# Designing a minibinder for Cmr5

The target is the CRISPR type III-B/RAMP module-associated protein Cmr5, from Thermocrinis.

Target sequence: MRSKVQKLAQLAYECVKEVKGKEFASKYLAYARKLPSMITYNGLLTTVAFAKTKAKKEDAWRKLLEHLEKFLRKEGIKQDNKDLIEFLSEREVQEYRFITKRVLDFSQWLKRVAEGEIEDEGKAD

Starting binder: NKNLRKLMKILKKIADNADDDDDDDEDIKLLFEFTPELRKILPESEIYKFAVILFGGDDDDDDDDFDPEQLRKNVPLVLKLLKKVVEEQ

Structure prediction before any mutation:
């Protein structure tokens, strides 16, 4: 019965598989690499708001937002059809902090899985 | 008002550097500079609203009031709103 870690990794893998091979996959990887630090330093709401402004023109940001929302739904944290920013902005401080920690954990798995599954065209180091 | 002066300096740097269609690195770097200074004067529940205005928004249609390509035009709007917030404190 493992475990929240196994579920996080499995969902991250499923999300990255949807992106692998797409034209925007390398940008998705680049953004996934930055996502944990963006959440840590800028906060979840600000990170989502930034991503949403970019999602109008960039499929990679749009997919990242879809995958964050999919995670929240799979965790039972979000069950409504509200916009993600509206949903998050309505949370009380303690719940918002809990959600932020959960999304941060997922984002770290998303980064690891994306790094393992998607070819990095910009930076081989 | 020293927090406001620091934010004005950051916003000016954003405006001065807003000439390219820098896709990921520059806007993210600016976010990392801007957000900590906003956090000094705003609760987190308000910070995201300024990020929306500054980097463009999900407005109706394509009126382009908050188009990311017009970051320099968004800076005066953000500054005006920040001045109101500081004056109300």
């Amino acid at each position: 019965m493992r475990s929240k870690v196994q579920k996080l990794a499995q969902l991250a893998y499923e999300c990255v598989k949807e992106v692998k091979g797409k034209e925007f996959a390398s940008k998705y990887l680049a953004y996934a690499r930055k996502l944990p630090s963006m959440i840590t330093y800028n906060g979840l709401l600000t990170t989502v708001a930034f991503a949403k402004t970019k999602a109008k023109k960039e499929d990679a940001w749009r997919k990242l937002l879809e995958h964050l929302e999919k995670f929240l739904r799979k965790e039972g944290i979000k069950q409504d059809n509200k916009d993600l920013i509206e949903f998050l902005s309505e949370r009380e401080v303690q719940e918002y902090r809990f959600i932020t920690k959960r999304v941060l954990d997922f984002s770290q798995w998303l980064k690891r899985v994306a790094e393992g599954e998607i070819e990095d065209e910009g930076k081989a180091d | 008002n020293k927090n406001l002066r620091k934010l004005m300096k950051i916003l000016k740097k954003i405006a001065d550097n807003a000439d390219d269609d820098d896709d990921d690195d520059e806007d993210i770097k600016l976010l990392f500079e801007f957000t900590p200074e906003l956090r000094k004067i705003l609760p987190e529940s308000e910070i995201y609203k300024f990020a929306v205005i500054l980097f463009g928004g999900d407005d109706d249609d394509d009126d382009d009031d908050f188009d990311p390509e017009q970051l320099r035009k968004n800076v005066p709007l953000v500054l005006k709103l920040l001045k109101k917030v500081v004056e109300e404190q």

All structures and binding effects here come from computation rather than experiment.

## Helix 2 and the target's lysines

Does D25N+D62Y+V75I make a better predicted binder? The binder's D25 forms a salt bridge with target K34, while its D62 and V75 make no steady contact. Yes, the prediction improves, and this becomes the working design. N25 hydrogen-bonds to target K34, and neither Y62 nor I75 gains a steady partner, so the contacts leave the gain unexplained.

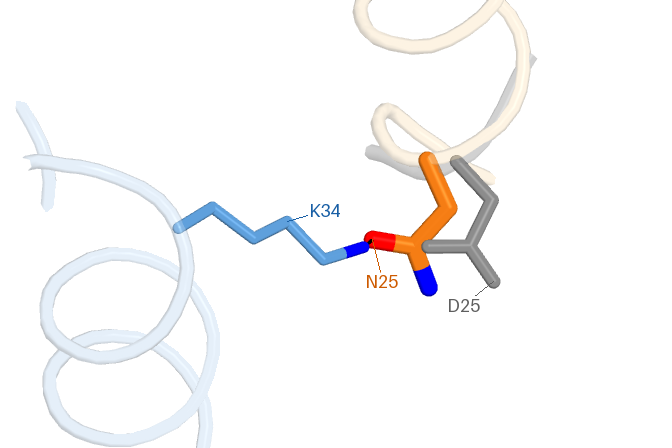
D25N beside target K34, with the old side chain gray, the new one orange and the target residue blue. In every panel, a dashed line is a polar contact in that particular model; the text counts only contacts that most of the models share.

## Where helices 2 and 3 meet the target

Would L31I+Y48Q+D64S be predicted to bind less well than the working design? Binder L31 rests against target N42 and F50, Y48 covers target L45, T46, A49, I85 and S89, and D64 grazes target K57. Yes, far less well, by prediction. No reliable bound structure emerges, perhaps because branched isoleucine and polar glutamine disturb two packing sites at once.

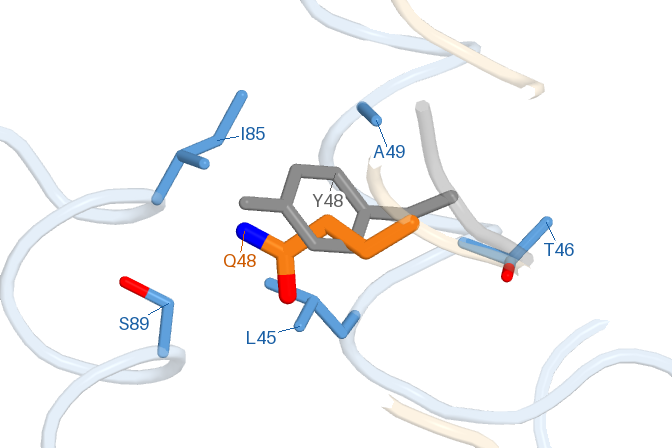
Y48Q laid onto the earlier pose, with target L45, T46, A49, I85 and S89.

Should L31P+V52M+D65P go into affinity maturation? Besides L31, this replaces binder V52, which brushes target A49 and T53, and D65, which brushes target K57. No, it seems to undermine predicted binding badly. The candidate has no convincing placement; proline at 31 probably distorts helix 2, though its effect is not isolated.

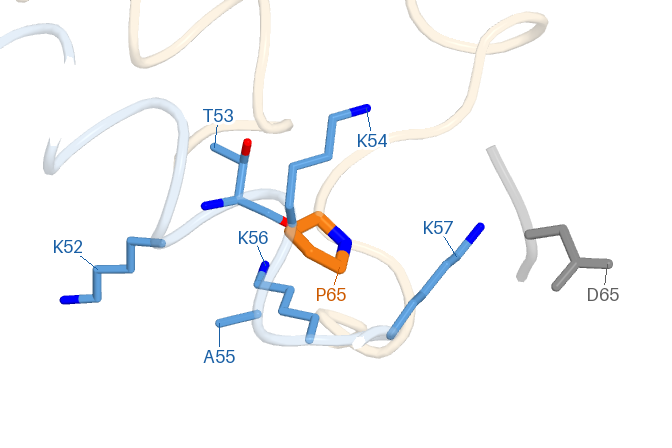
D65P laid onto the earlier pose, beside target K52 through K57.

Is P36G+V52L likely to hurt the interaction? Binder P36 has no steady contact, and V52 only skims target A49 and T53. No, it is predicted to help greatly, and both mutations are kept.

The binder shifts, with G36 lightly touching target Y41 and L52 skimming target L45, A49, I85 and S89. Binder L31 gains target T46, and T35 and R39 settle against target Y41, although binder Y48 loses some packing. Removing a helical proline or enlarging residue 52 may reseat the helices.

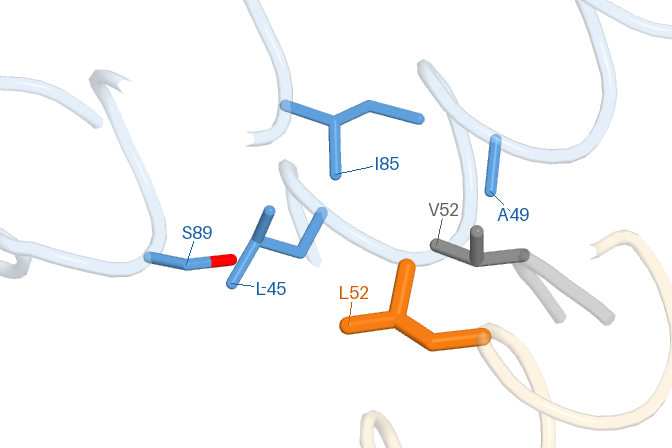
V52L near target L45, A49, I85 and S89, with the old binder laid onto the new pose.

Is I28A+T35N+Y48T predicted to improve on the working design? Binder I28 nestles among target K34, M38, F50 and W61; T35 touches target Y41 and hydrogen-bonds to N42; Y48 meets target L45. No, it is a large step backward, with no dependable pose. Alanine plausibly leaves a hydrophobic hollow unfilled, but all three mutations could contribute.

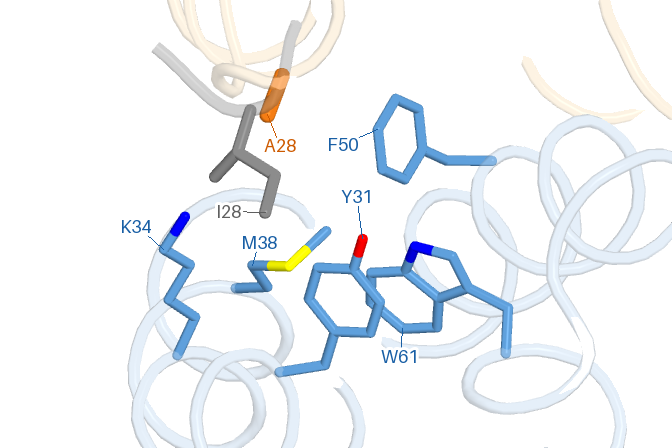
I28A among target Y31, K34, M38, F50 and W61.

Does F32N+Y48S still hold the target as well in the model? Binder F32 lies against target S37, M38 and Y41, and Y48 against target L45. No, its predicted hold is weaker. N32 keeps target Y41 and hydrogen-bonds to N42, while S48 still reaches target L45. Reduced packing may be responsible, as binder I28 also loses target W61.

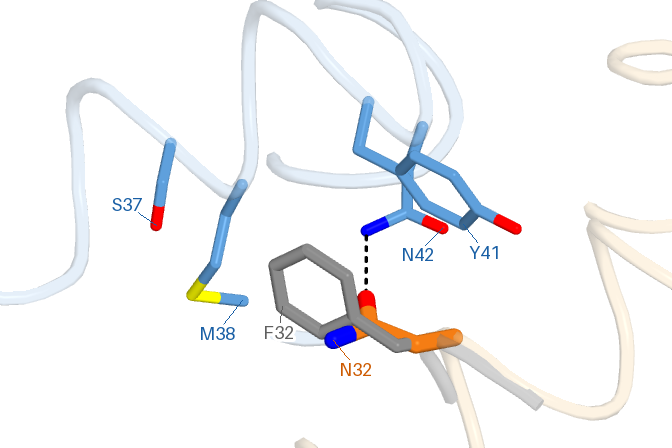
F32N with target S37, M38, Y41 and N42.

Is N25F+A51E expected to make a better binder? Binder N25 hydrogen-bonds to target K34, and A51 sits against target T46. No, the model rates it far worse and cannot place it reliably. Phenylalanine cannot supply that hydrogen bond, and glutamate may crowd a snug site with charge.

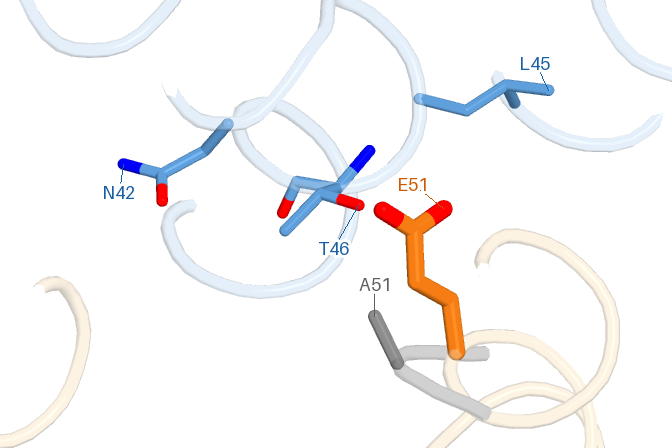
A51E laid onto the earlier pose, near target N42, L45 and T46.

## Around target Y41 and F50

Would F32A+Y48M be expected to bind less well? It removes the binder's rings from target S37, M38 and Y41 and from target L45, respectively. Yes, predicted binding falls sharply. No trustworthy complex forms, possibly because alanine offers neither phenylalanine's surface nor asparagine's hydrogen bond, though Y48M may share the blame.

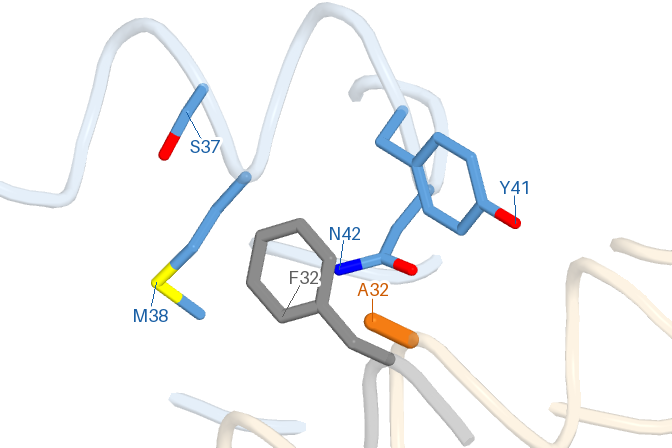
F32A beside target S37, M38, Y41 and N42.

Should D23T+R39L+D59Q be carried forward? Binder D23 has no steady partner, R39 leans on target Y41 and hydrogen-bonds to its backbone, and D59 grazes target K52 and D83. No, modelled binding suffers greatly. The pose shifts, T23 and Q59 have no steady contact, and L39 merely brushes target Y41. Losing arginine's reach and bonding may matter.

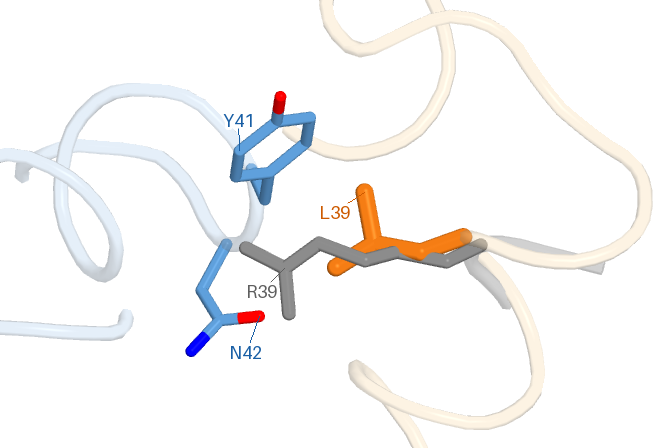
R39L near target Y41 and N42, with the old binder laid onto the new pose.

Is D23N+F32L likely to hurt? Binder D23 lacks a steady contact, whereas F32 covers target S37, M38 and Y41. Yes, the predicted damage is severe, leaving no credible pose. Hydrophobicity alone may not replace the flat ring, although an effect of D23N cannot be excluded.

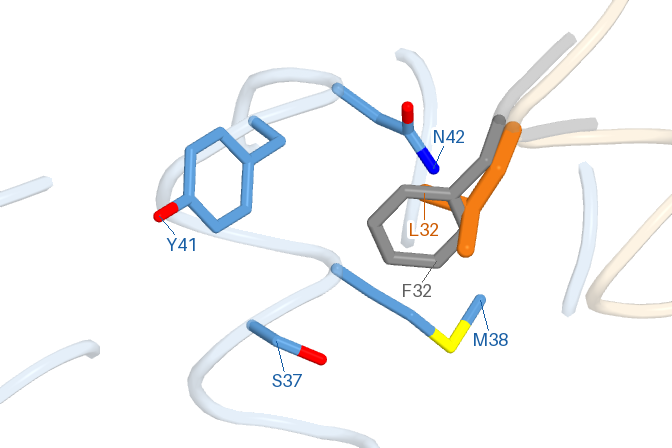
F32L with target S37, M38, Y41 and N42.

Is D23E+D27Q+R39K a predicted improvement? Alongside the unengaged D23, it changes binder D27, which touches target F50 and salt-bridges to K54, and R39, the partner of target Y41. No, it is a big step backward.

Q27 keeps target F50 but only hydrogen-bonds to K54. K39 retains the backbone bond to target Y41 without the packing. Binder D24 also loses target K54 and W61, so weakened charge pairing is a plausible cause.

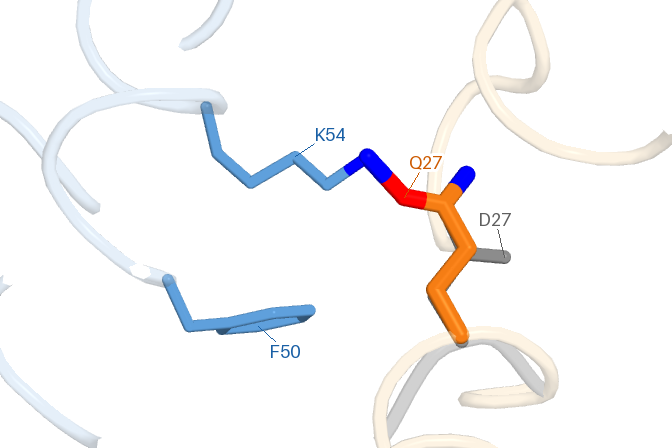
D27Q beside target F50 and K54.

## The loop after helix 3 and the neighboring helices

Is N25D+G57F predicted to hold on as well as before? Binder N25 hydrogen-bonds to target K34, while G57, in the loop, has no steady contact. Yes, and even better by prediction, making this the working design.

D25 restores the salt bridge to target K34, F57 fits against target A49, K52, T53 and I85, and binder D65 gains a salt bridge to target K56. The added ring is an appealing explanation, though it is never tested alone.

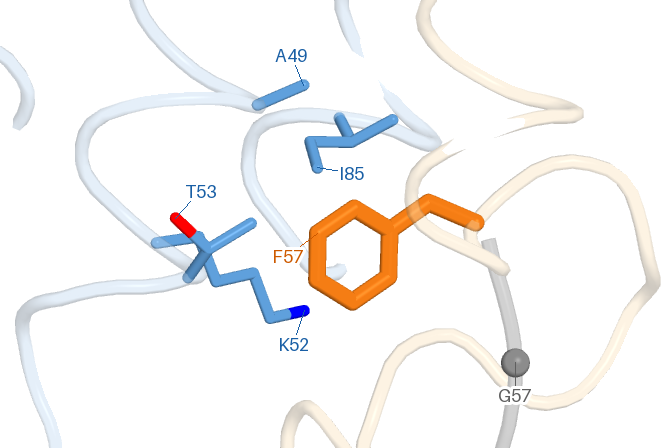
G57F against target A49, K52, T53 and I85, with the old binder laid onto the new pose.

Does G36S+R39L+Y48D make a better predicted binder? Binder G36 skims target Y41, R39 bonds to that tyrosine's backbone, and Y48 touches target L45. No, it is predicted to be worse. S36 hydrogen-bonds to target Y41, and D48 to target T46 and Y96, but L39 loses the backbone bond. The new bonds may not repay that loss and the cost of stripping water from aspartate.

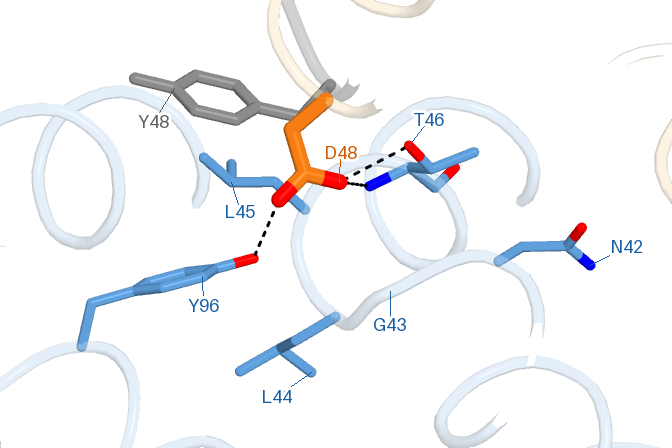
Y48D with target N42 through T46 and Y96.

Would I14M+F32N+D65E be predicted to bind less well? Binder I14 has no steady contact, F32 covers target S37, M38 and Y41, and D65 pairs with target K56. No, about as well in the model, so the working design stays. M14 remains unengaged and E65 keeps the salt bridge. N32 touches target Y41 and hydrogen-bonds to N42, perhaps offsetting lost packing.

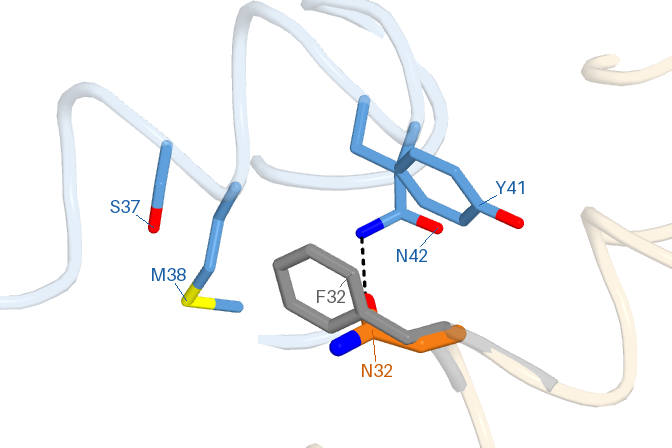
F32N near target S37, M38, Y41 and N42.

Should D65E+K83E go into affinity maturation? Binder D65 salt-bridges to target K56, and binder K83 has no steady partner. It is optional: predicted binding seems unaffected, and the pair is not adopted. E83 stays unengaged, while E65 touches target K56 without the salt bridge, suggesting that this bridge adds little.

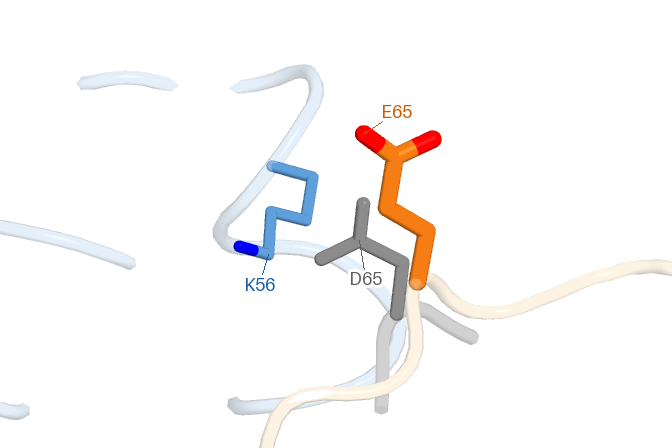
D65E beside target K56.

Is L52Y+Y62M likely to hurt the interaction? Binder L52 meets target I85, and Y62 now lies against target D83, I85 and E86, with a backbone hydrogen bond to target K52. Yes, it is expected to hurt badly, and no reliable pose remains. Tyrosine may be too bulky at 52, while methionine lacks the broad ring at 62.

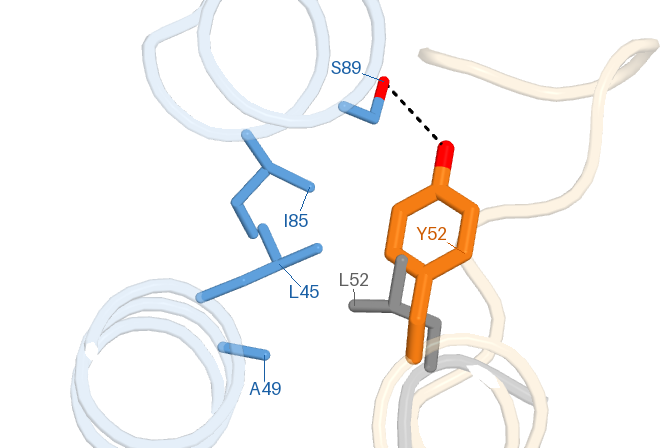
L52Y among target L45, A49, I85 and S89.

Is F32N+D63S predicted to be an improvement? Binder F32 rests on target S37, M38 and Y41, and D63 sits near the like-charged target D83. No, it is roughly equal and is not kept. S63 removes that charge and has no steady contact. N32 again touches target Y41 and bonds to N42, which may partly compensate for the missing ring.

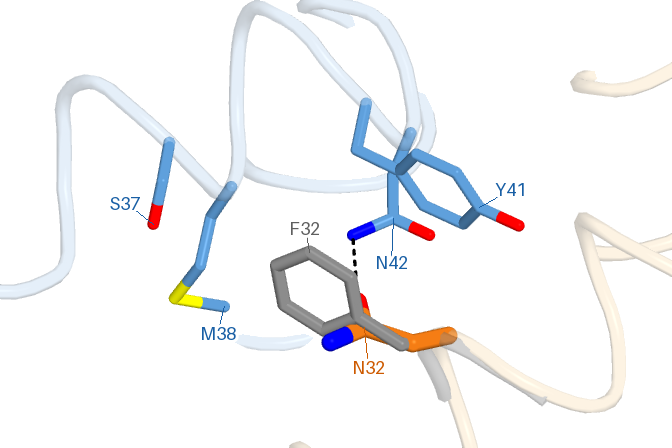
F32N alongside target S37, M38, Y41 and N42.

## What Cmr5 wants from a binder

The best design carries P36G+V52L+G57F+D62Y+V75I, with position 25 back to aspartate, and is predicted to bind far better than the start.

Final binder: NKNLRKLMKILKKIADNADDDDDDDEDIKLLFEFTGELRKILPESEIYKFALILFGFDDDDYDDDFDPEQLRKNIPLVLKLLKKVVEEQ

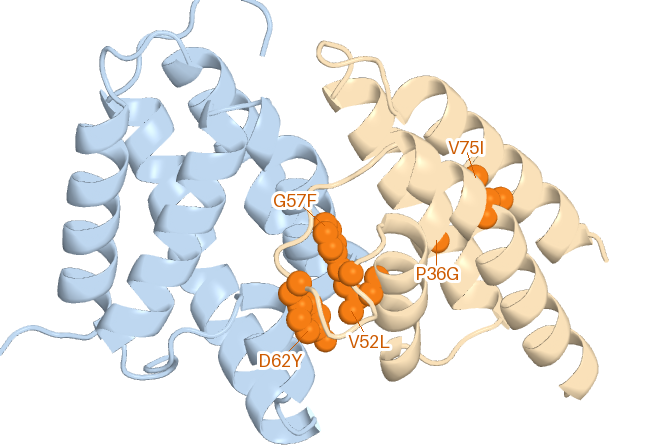
The final complex, with the target pale blue, the binder pale orange and side chains that differ from the start as orange spheres.

The predictions favor a hydrophobic center, with binder I28, L31 and F55 around target F50, a small A51 against target T46, and L52 against target I85. They also favor aromatic loop residues at 57 and 62, both reaching target I85. Acidic D24 and D27 pair with target K54, and D25 with target K34, while T35 and R39 hydrogen-bond to target N42 and the Y41 backbone.

Binder position 32 suits phenylalanine, though asparagine appears tolerated in the F57-bearing design. Every candidate that replaces R39 or Y48 fares worse. Since mutations always come in groups, individual blame is uncertain, but the predictions argue against proline in helix 2, shrinking I28, alanine or leucine at 32, charge at 51, a bulky ring at 52 and neutralizing D27.